# Mutating a minibinder against the DNA-binding domain of ModE

Target, the DNA-binding domain of *Hyphomicrobium* ModE: MAEQKPARKGAAKAAAKTAAKAHPAATAGGADKAPAPKRRRREHAFPRVRIRIGDEMVLGPGKVELLEAIGRTGSISAAGRELGMSYRRAWLLVDALNRMFPDLLVKASPGGSHGGGAKLTEYGMEVAAAYRRVEERARIAMQEEMARFNVRVDSD

Starting minibinder: MEPEYTEEDLRELSRKLAEAIEALIKEGVDERNLEIMSEGFEEDEDDPDFLFFAVQVGNRAYIIRIPKKGFKRYLNMSVEELMELLRRR

All structures and binding outcomes here were predicted by computer, not measured.

## 1. Glu42→Asp/Asp44→Leu

In the starting binder, the first parent sequence, loop residue Glu42 hydrogen-bonded to target Ser77 and lay against Tyr87. Nearby Asp44 held target Arg88 through a salt bridge and a hydrogen bond to its backbone.

This variant had far lower predicted affinity than the parent sequence. It could not be placed reliably on the target. Leucine cannot form a salt bridge and aspartate has less reach than glutamate, so either mutation may have been responsible.

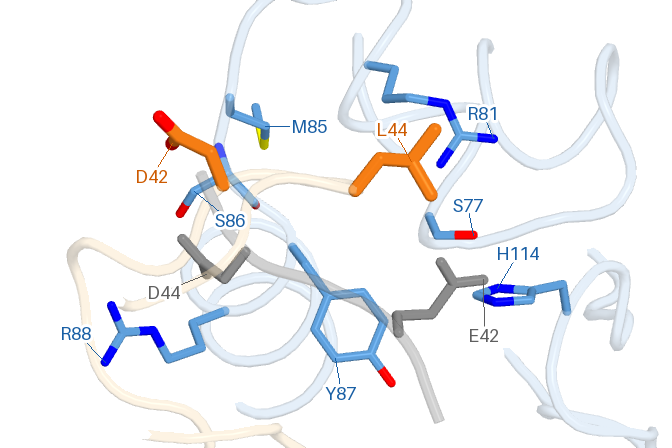
Glu42→Asp/Asp44→Leu overlaid on the parent pose near target Ser77, Tyr87 and Arg88, with old side chains gray, new ones orange and target residues blue. Dashes in these pictures mark polar contacts in a single prediction; the description keeps to bonds found in a majority of the models.

## 2. Phe41→Asn/Glu42→Asp

The shortening of Glu42 was next paired with a mutation of its loop neighbor Phe41, which had no steady target contact.

Modelled binding moved sharply downward, and no dependable pose emerged. Both Asp42 variants fared badly, suggesting that reach toward target Ser77 mattered, although the mutation was never tested alone.

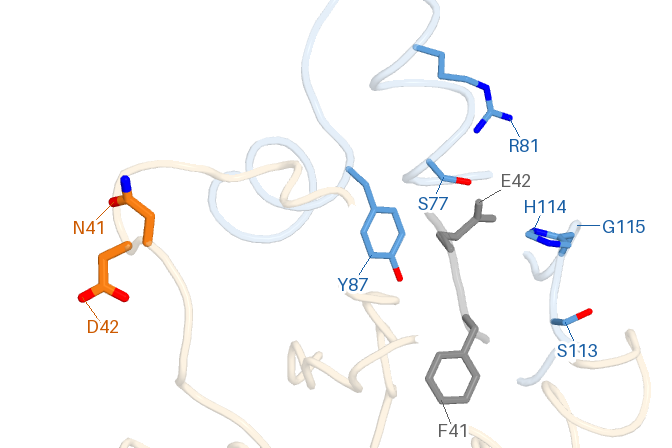
Phe41→Asn/Glu42→Asp overlaid on the parent pose near target Ser77, Arg81 and Tyr87.

## 3. Ser38→Gln/Phe41→Asn

Phe41→Asn was combined with a larger side chain at Ser38, a loop residue that only grazed target Ala108, Ser109 and Pro110.

With these mutations installed, the binder was predicted to be inferior, and its placement was uncertain. Such sparse original contacts did not explain the decline.

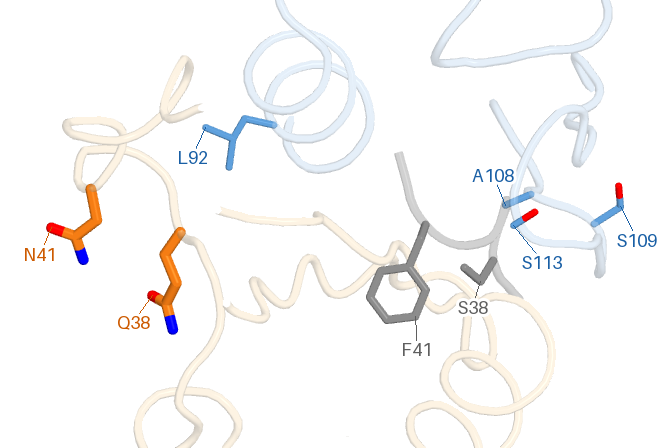
Ser38→Gln/Phe41→Asn overlaid on the parent pose near target Ala108 and Ser109.

## 4. Glu39→Arg/Ala54→Leu

Binder loop residue Glu39 hydrogen-bonded to target Ser75 and the backbone of Ile76 and Ser77, and also touched Trp91. Ala54, in the binder's first strand, rested on target Tyr87 and Trp91.

Predicted affinity went down steeply, with no well-defined complex. Arginine cannot replace a carboxylate as an acceptor for backbone NH groups, and leucine may have crowded the aromatic rings.

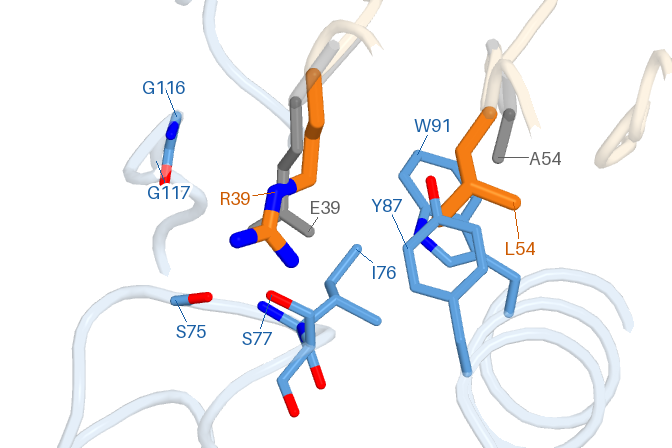
Glu39→Arg/Ala54→Leu overlaid on the parent pose near target Ser75, Ile76, Ser77, Tyr87 and Trp91.

## 5. Asp44→Ser/Gly58→Asn

Asp44, the partner of target Arg88, became a small neutral residue. Gly58, in another binder loop, had only brushed target Leu104.

The variant's computed affinity was much lower than that of the parent sequence, and its pose was unresolved. As with leucine, serine removed the charge facing Arg88, a plausible cause, though losing glycine could also have strained its loop.

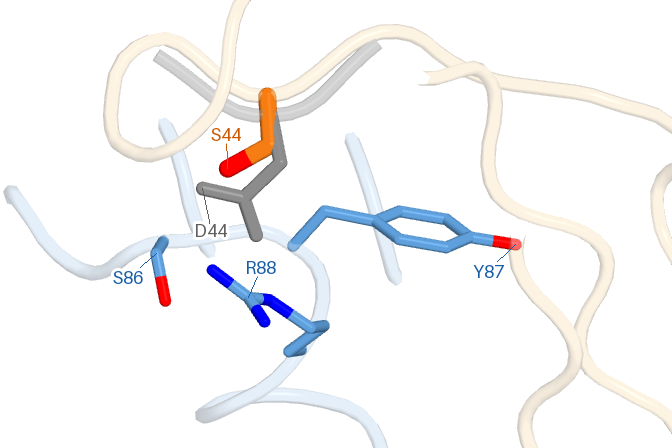
Asp44→Ser overlaid on the parent pose near target Ser86, Tyr87 and Arg88.

## 6. Arg11→Tyr/Glu39→Arg

The charge reversal at Glu39 was paired with a mutation of Arg11, which sat in the binder's first helix without lasting target contact.

Per the model, binding moved downward, leaving no trustworthy pose. Ala54 was intact this time, which pointed toward the loss of Glu39's hydrogen bonds.

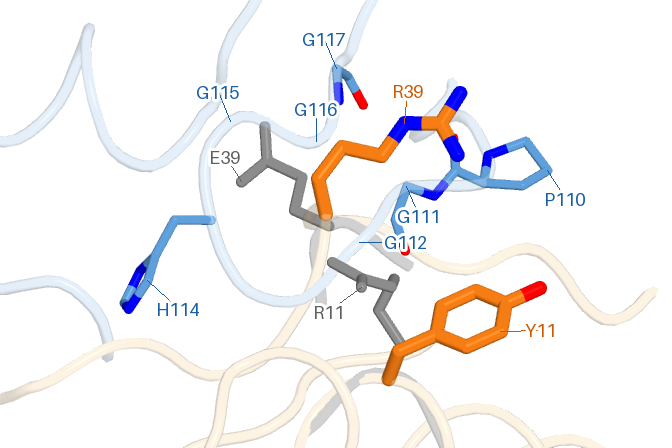
Arg11→Tyr/Glu39→Arg overlaid on the parent pose near target Pro110, His114, Gly116 and Gly117.

## 7. Leu10→Met/Glu39→Arg

Glu39→Arg was accompanied here by a conservative mutation at Leu10, another helix residue with no steady target contact.

The result was a poorer predicted binder, again without a reliable pose. Arg39 had fared badly whatever its partner, so the target site around Ser75 probably needed an acceptor.

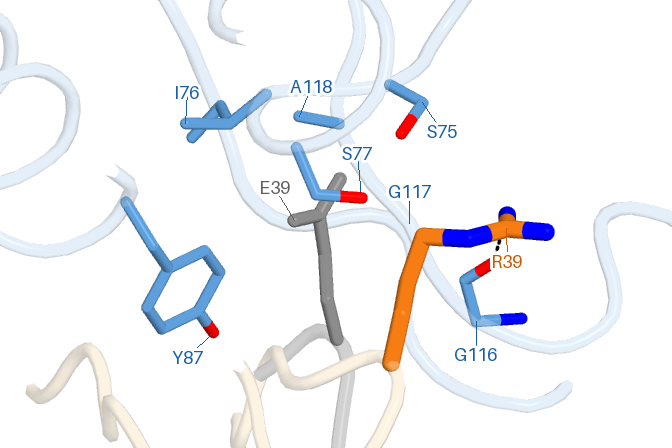
Glu39→Arg near target Ser75, Ile76 and Ser77.

## 8. Glu7→Asn/Ala61→Val

Glu7, in the binder's first helix, had no persistent target contact. Ala61, in the second strand, packed against target Trp91 and Asp95 and hydrogen-bonded to Asp95 through its own backbone.

Under these mutations, predicted affinity went up greatly, and the variant became the parent sequence. Asn7 stayed clear of the target, while Val61 kept alanine's contacts. The pose shifted: binder Met37 gained packing against target Ile76, Trp91 and Ala118, while Glu42 lost its hydrogen bond to Ser77 and Glu39 left Gly116 and Gly117. Valine suits strands and may have filled the space beside Trp91 better, but its effect was not separated from that of Asn7.

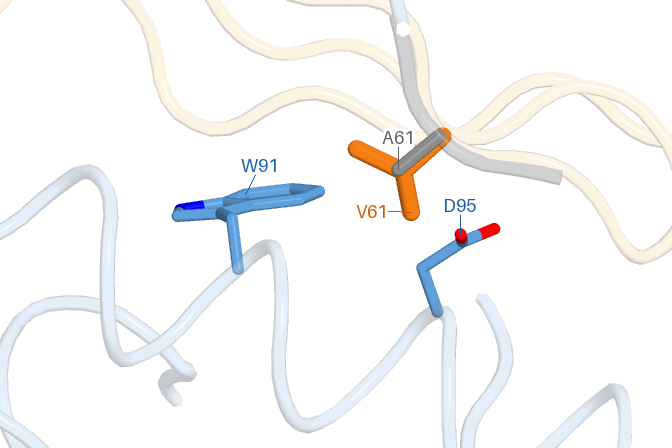
Ala61→Val beside target Trp91 and Asp95, with the old binder overlaid on the new pose.

## 9. Glu22→Arg/Glu35→Phe

Helix residue Glu22 had no steady target contact. Loop residue Glu35, originally salt-bridged to target Lys107, now only skimmed it.

Predicted affinity was far lower than for the new parent sequence, and no credible pose was found. These contacts explained little, although removing two acids may have weakened attraction to a target rich in lysine and arginine.

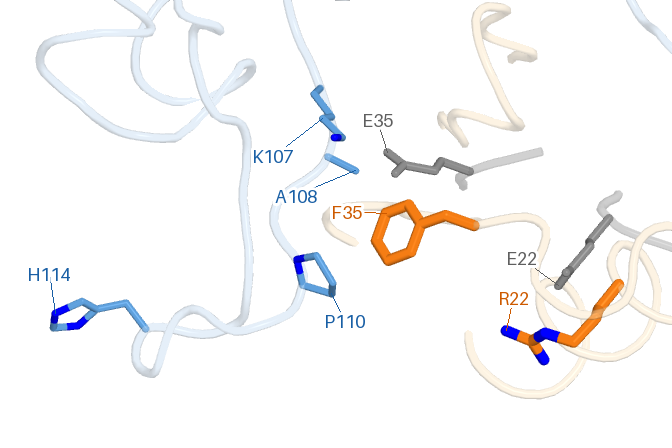
Glu22→Arg/Glu35→Phe near target Lys107, Ala108, Pro110 and His114.

## 10. Met37→Gly/Ile63→Leu

Binder loop residue Met37 lay against target Ile76, Trp91, Lys107, Ala108 and Ala118. Ile63, in the second strand, packed against target Arg88 and Leu92.

Modelled binding dropped sharply, and the binder had no settled position. Glycine removed a sizeable nonpolar side chain and leucine moved the branch point at 63, but this variant could not distinguish their effects.

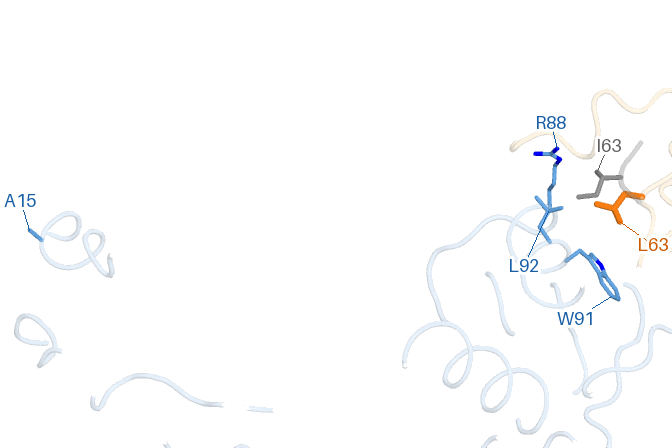
Ile63→Leu near target Arg88, Trp91 and Leu92.

## 11. Glu35→Phe/Phe52→Trp

Glu35, at the fringe of target Lys107, was mutated together with Phe52, a first-strand residue lying on target Tyr87 and Arg88.

With both installed, the binder was expected to be far inferior, and its pose was uncertain. Tryptophan may have been too bulky, but Phe35 had also appeared in an earlier poor variant and could have accounted for the loss.

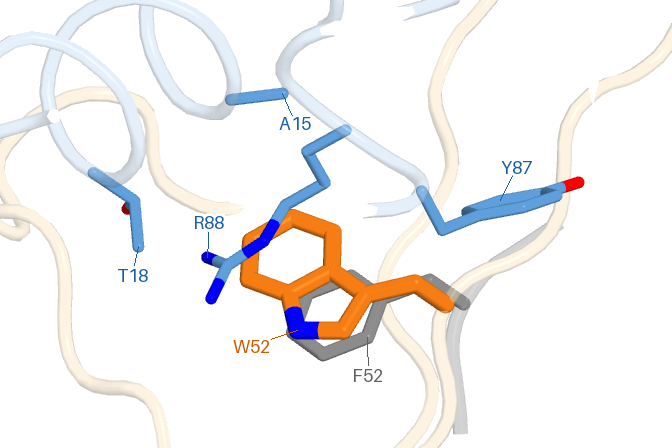
Phe52→Trp overlaid on the parent pose near target Tyr87 and Arg88.

## 12. Ile63→Val/Arg65→Tyr

Both mutations lay in the binder's second strand, where Ile63 met target Arg88 and Leu92 and Arg65 made glancing contact with target Met1 and Glu3.

Computed affinity fell steeply, with no dependable complex. Both replacements of Ile63 had now fared badly, hinting that its exact shape mattered, although Tyr65 may have contributed.

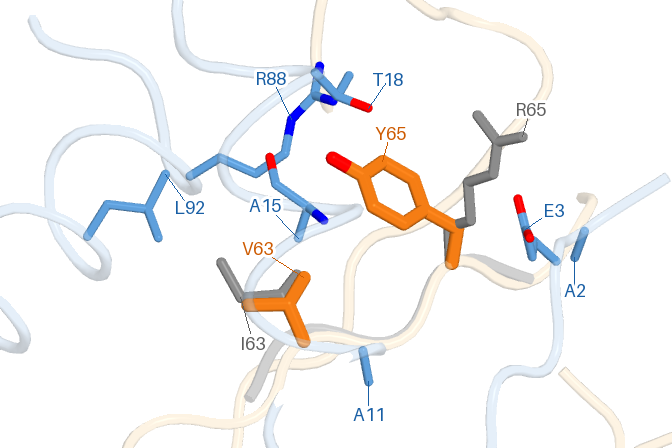
Ile63→Val/Arg65→Tyr overlaid on the parent pose near target Glu3, Arg88 and Leu92.

## 13. Ala18→Leu/Met37→Gly

Ala18, in the binder's first helix, touched target His114. Its mutation was paired with removal of the Met37 side chain from the patch around target Ile76 and Trp91.

This variant had higher predicted affinity and became the parent sequence. In a shifted pose, Leu18 packed against target Gly112, while Gly37 only grazed Ala108 through Pro110. Binder Ser38 gained a backbone-to-backbone hydrogen bond with target Ser109, and Glu39 regained Gly117. Binder Gln56 exchanged a hydrogen bond to Asn98 for one to the Ala108 backbone.

Glycine may have let the two loops fit more closely, or leucine may have supplied the gain. Either way, Met37 was dispensable here, which cast suspicion on Leu63 in variant 10.

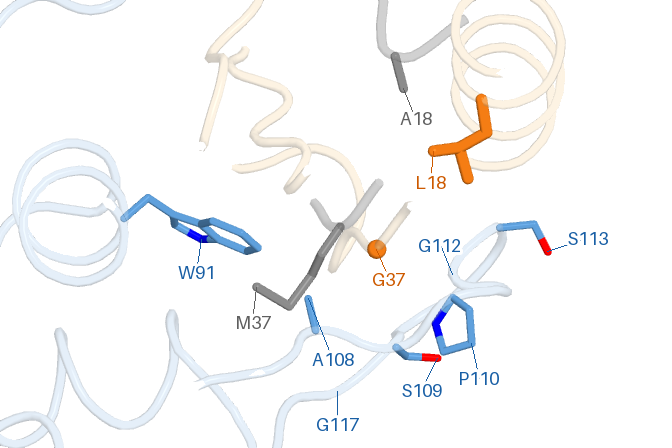
Ala18→Leu/Met37→Gly near target Trp91, Ala108, Ser109 and Gly112.

## 14. Leu18→Asn/Gln56→Tyr

Leu18 rested on target Gly112, and Gln56, in the binder's first strand, hydrogen-bonded to the backbone of target Val106 and Ala108.

Binding moved far downward in the model, and the placement became unreliable. Tyrosine probably could not reproduce glutamine's paired hydrogen bonds, while asparagine offered less nonpolar surface than leucine.

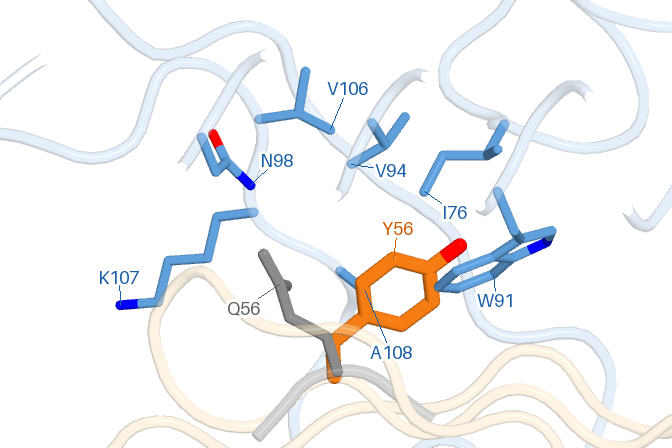
Gln56→Tyr overlaid on the parent pose near target Trp91, Val106 and Ala108.

## 15. Glu39→Leu/Arg60→His

Binder Glu39 hydrogen-bonded to target Ser75, Ile76 and Ser77. Arg60, in the second strand, formed a salt bridge with target Asp95 while lying near the like-charged Arg99.

These mutations gave a much weaker predicted binder with no convincing pose. Leucine, like arginine, could not accept Glu39's hydrogen bonds, and the shorter, mostly neutral histidine probably gave up the salt bridge.

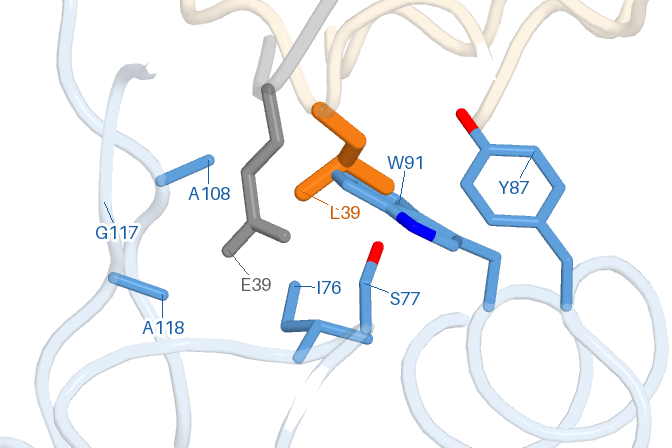
Glu39→Leu overlaid on the parent pose near target Ile76, Ser77 and Trp91.

## The final design and what the target favors

Variant 13 was the best overall, carrying Glu7→Asn/Ala18→Leu/Met37→Gly/Ala61→Val. It had a confidently modelled interface and was predicted to bind far better than the starting binder.

Final sequence: MEPEYTNEDLRELSRKLLEAIEALIKEGVDERNLEIGSEGFEEDEDDPDFLFFAVQVGNRVYIIRIPKKGFKRYLNMSVEELMELLRRR

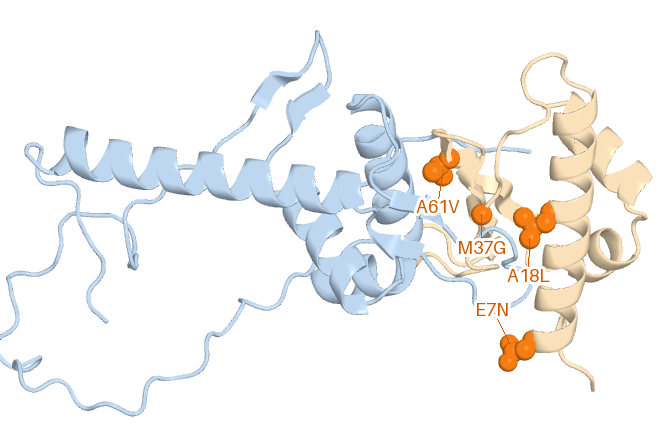
The whole final complex, with the target pale blue, the binder pale orange and side chains that differ from the start as orange spheres.

The predictions favored an acidic binder loop, with Glu39 accepting hydrogen bonds around target Ser75 through Ser77, Glu42 pairing with Arg81 and Asp44 with Arg88. Binder Glu35 also met target Lys107 in the final pose. Along the strands, they favored close nonpolar packing by Phe52, Ala54, Val61 and Ile63 against target Tyr87, Arg88, Trp91 and Leu92, flanked by Gln56 bonding to the target backbone and Arg60 pairing with Asp95. Leucine at binder position 18 and glycine at 37 were favored together, beside the target loop from Ser109 to Gly112.

The change most consistently disfavored was replacing Glu39. The predictions also argued against shortening Glu42, neutralizing Glu35 or Asp44, reshaping Ile63, and adding bulk at 52, 54 or 56. Because every variant carried a pair of mutations, each of these preferences remained an inference.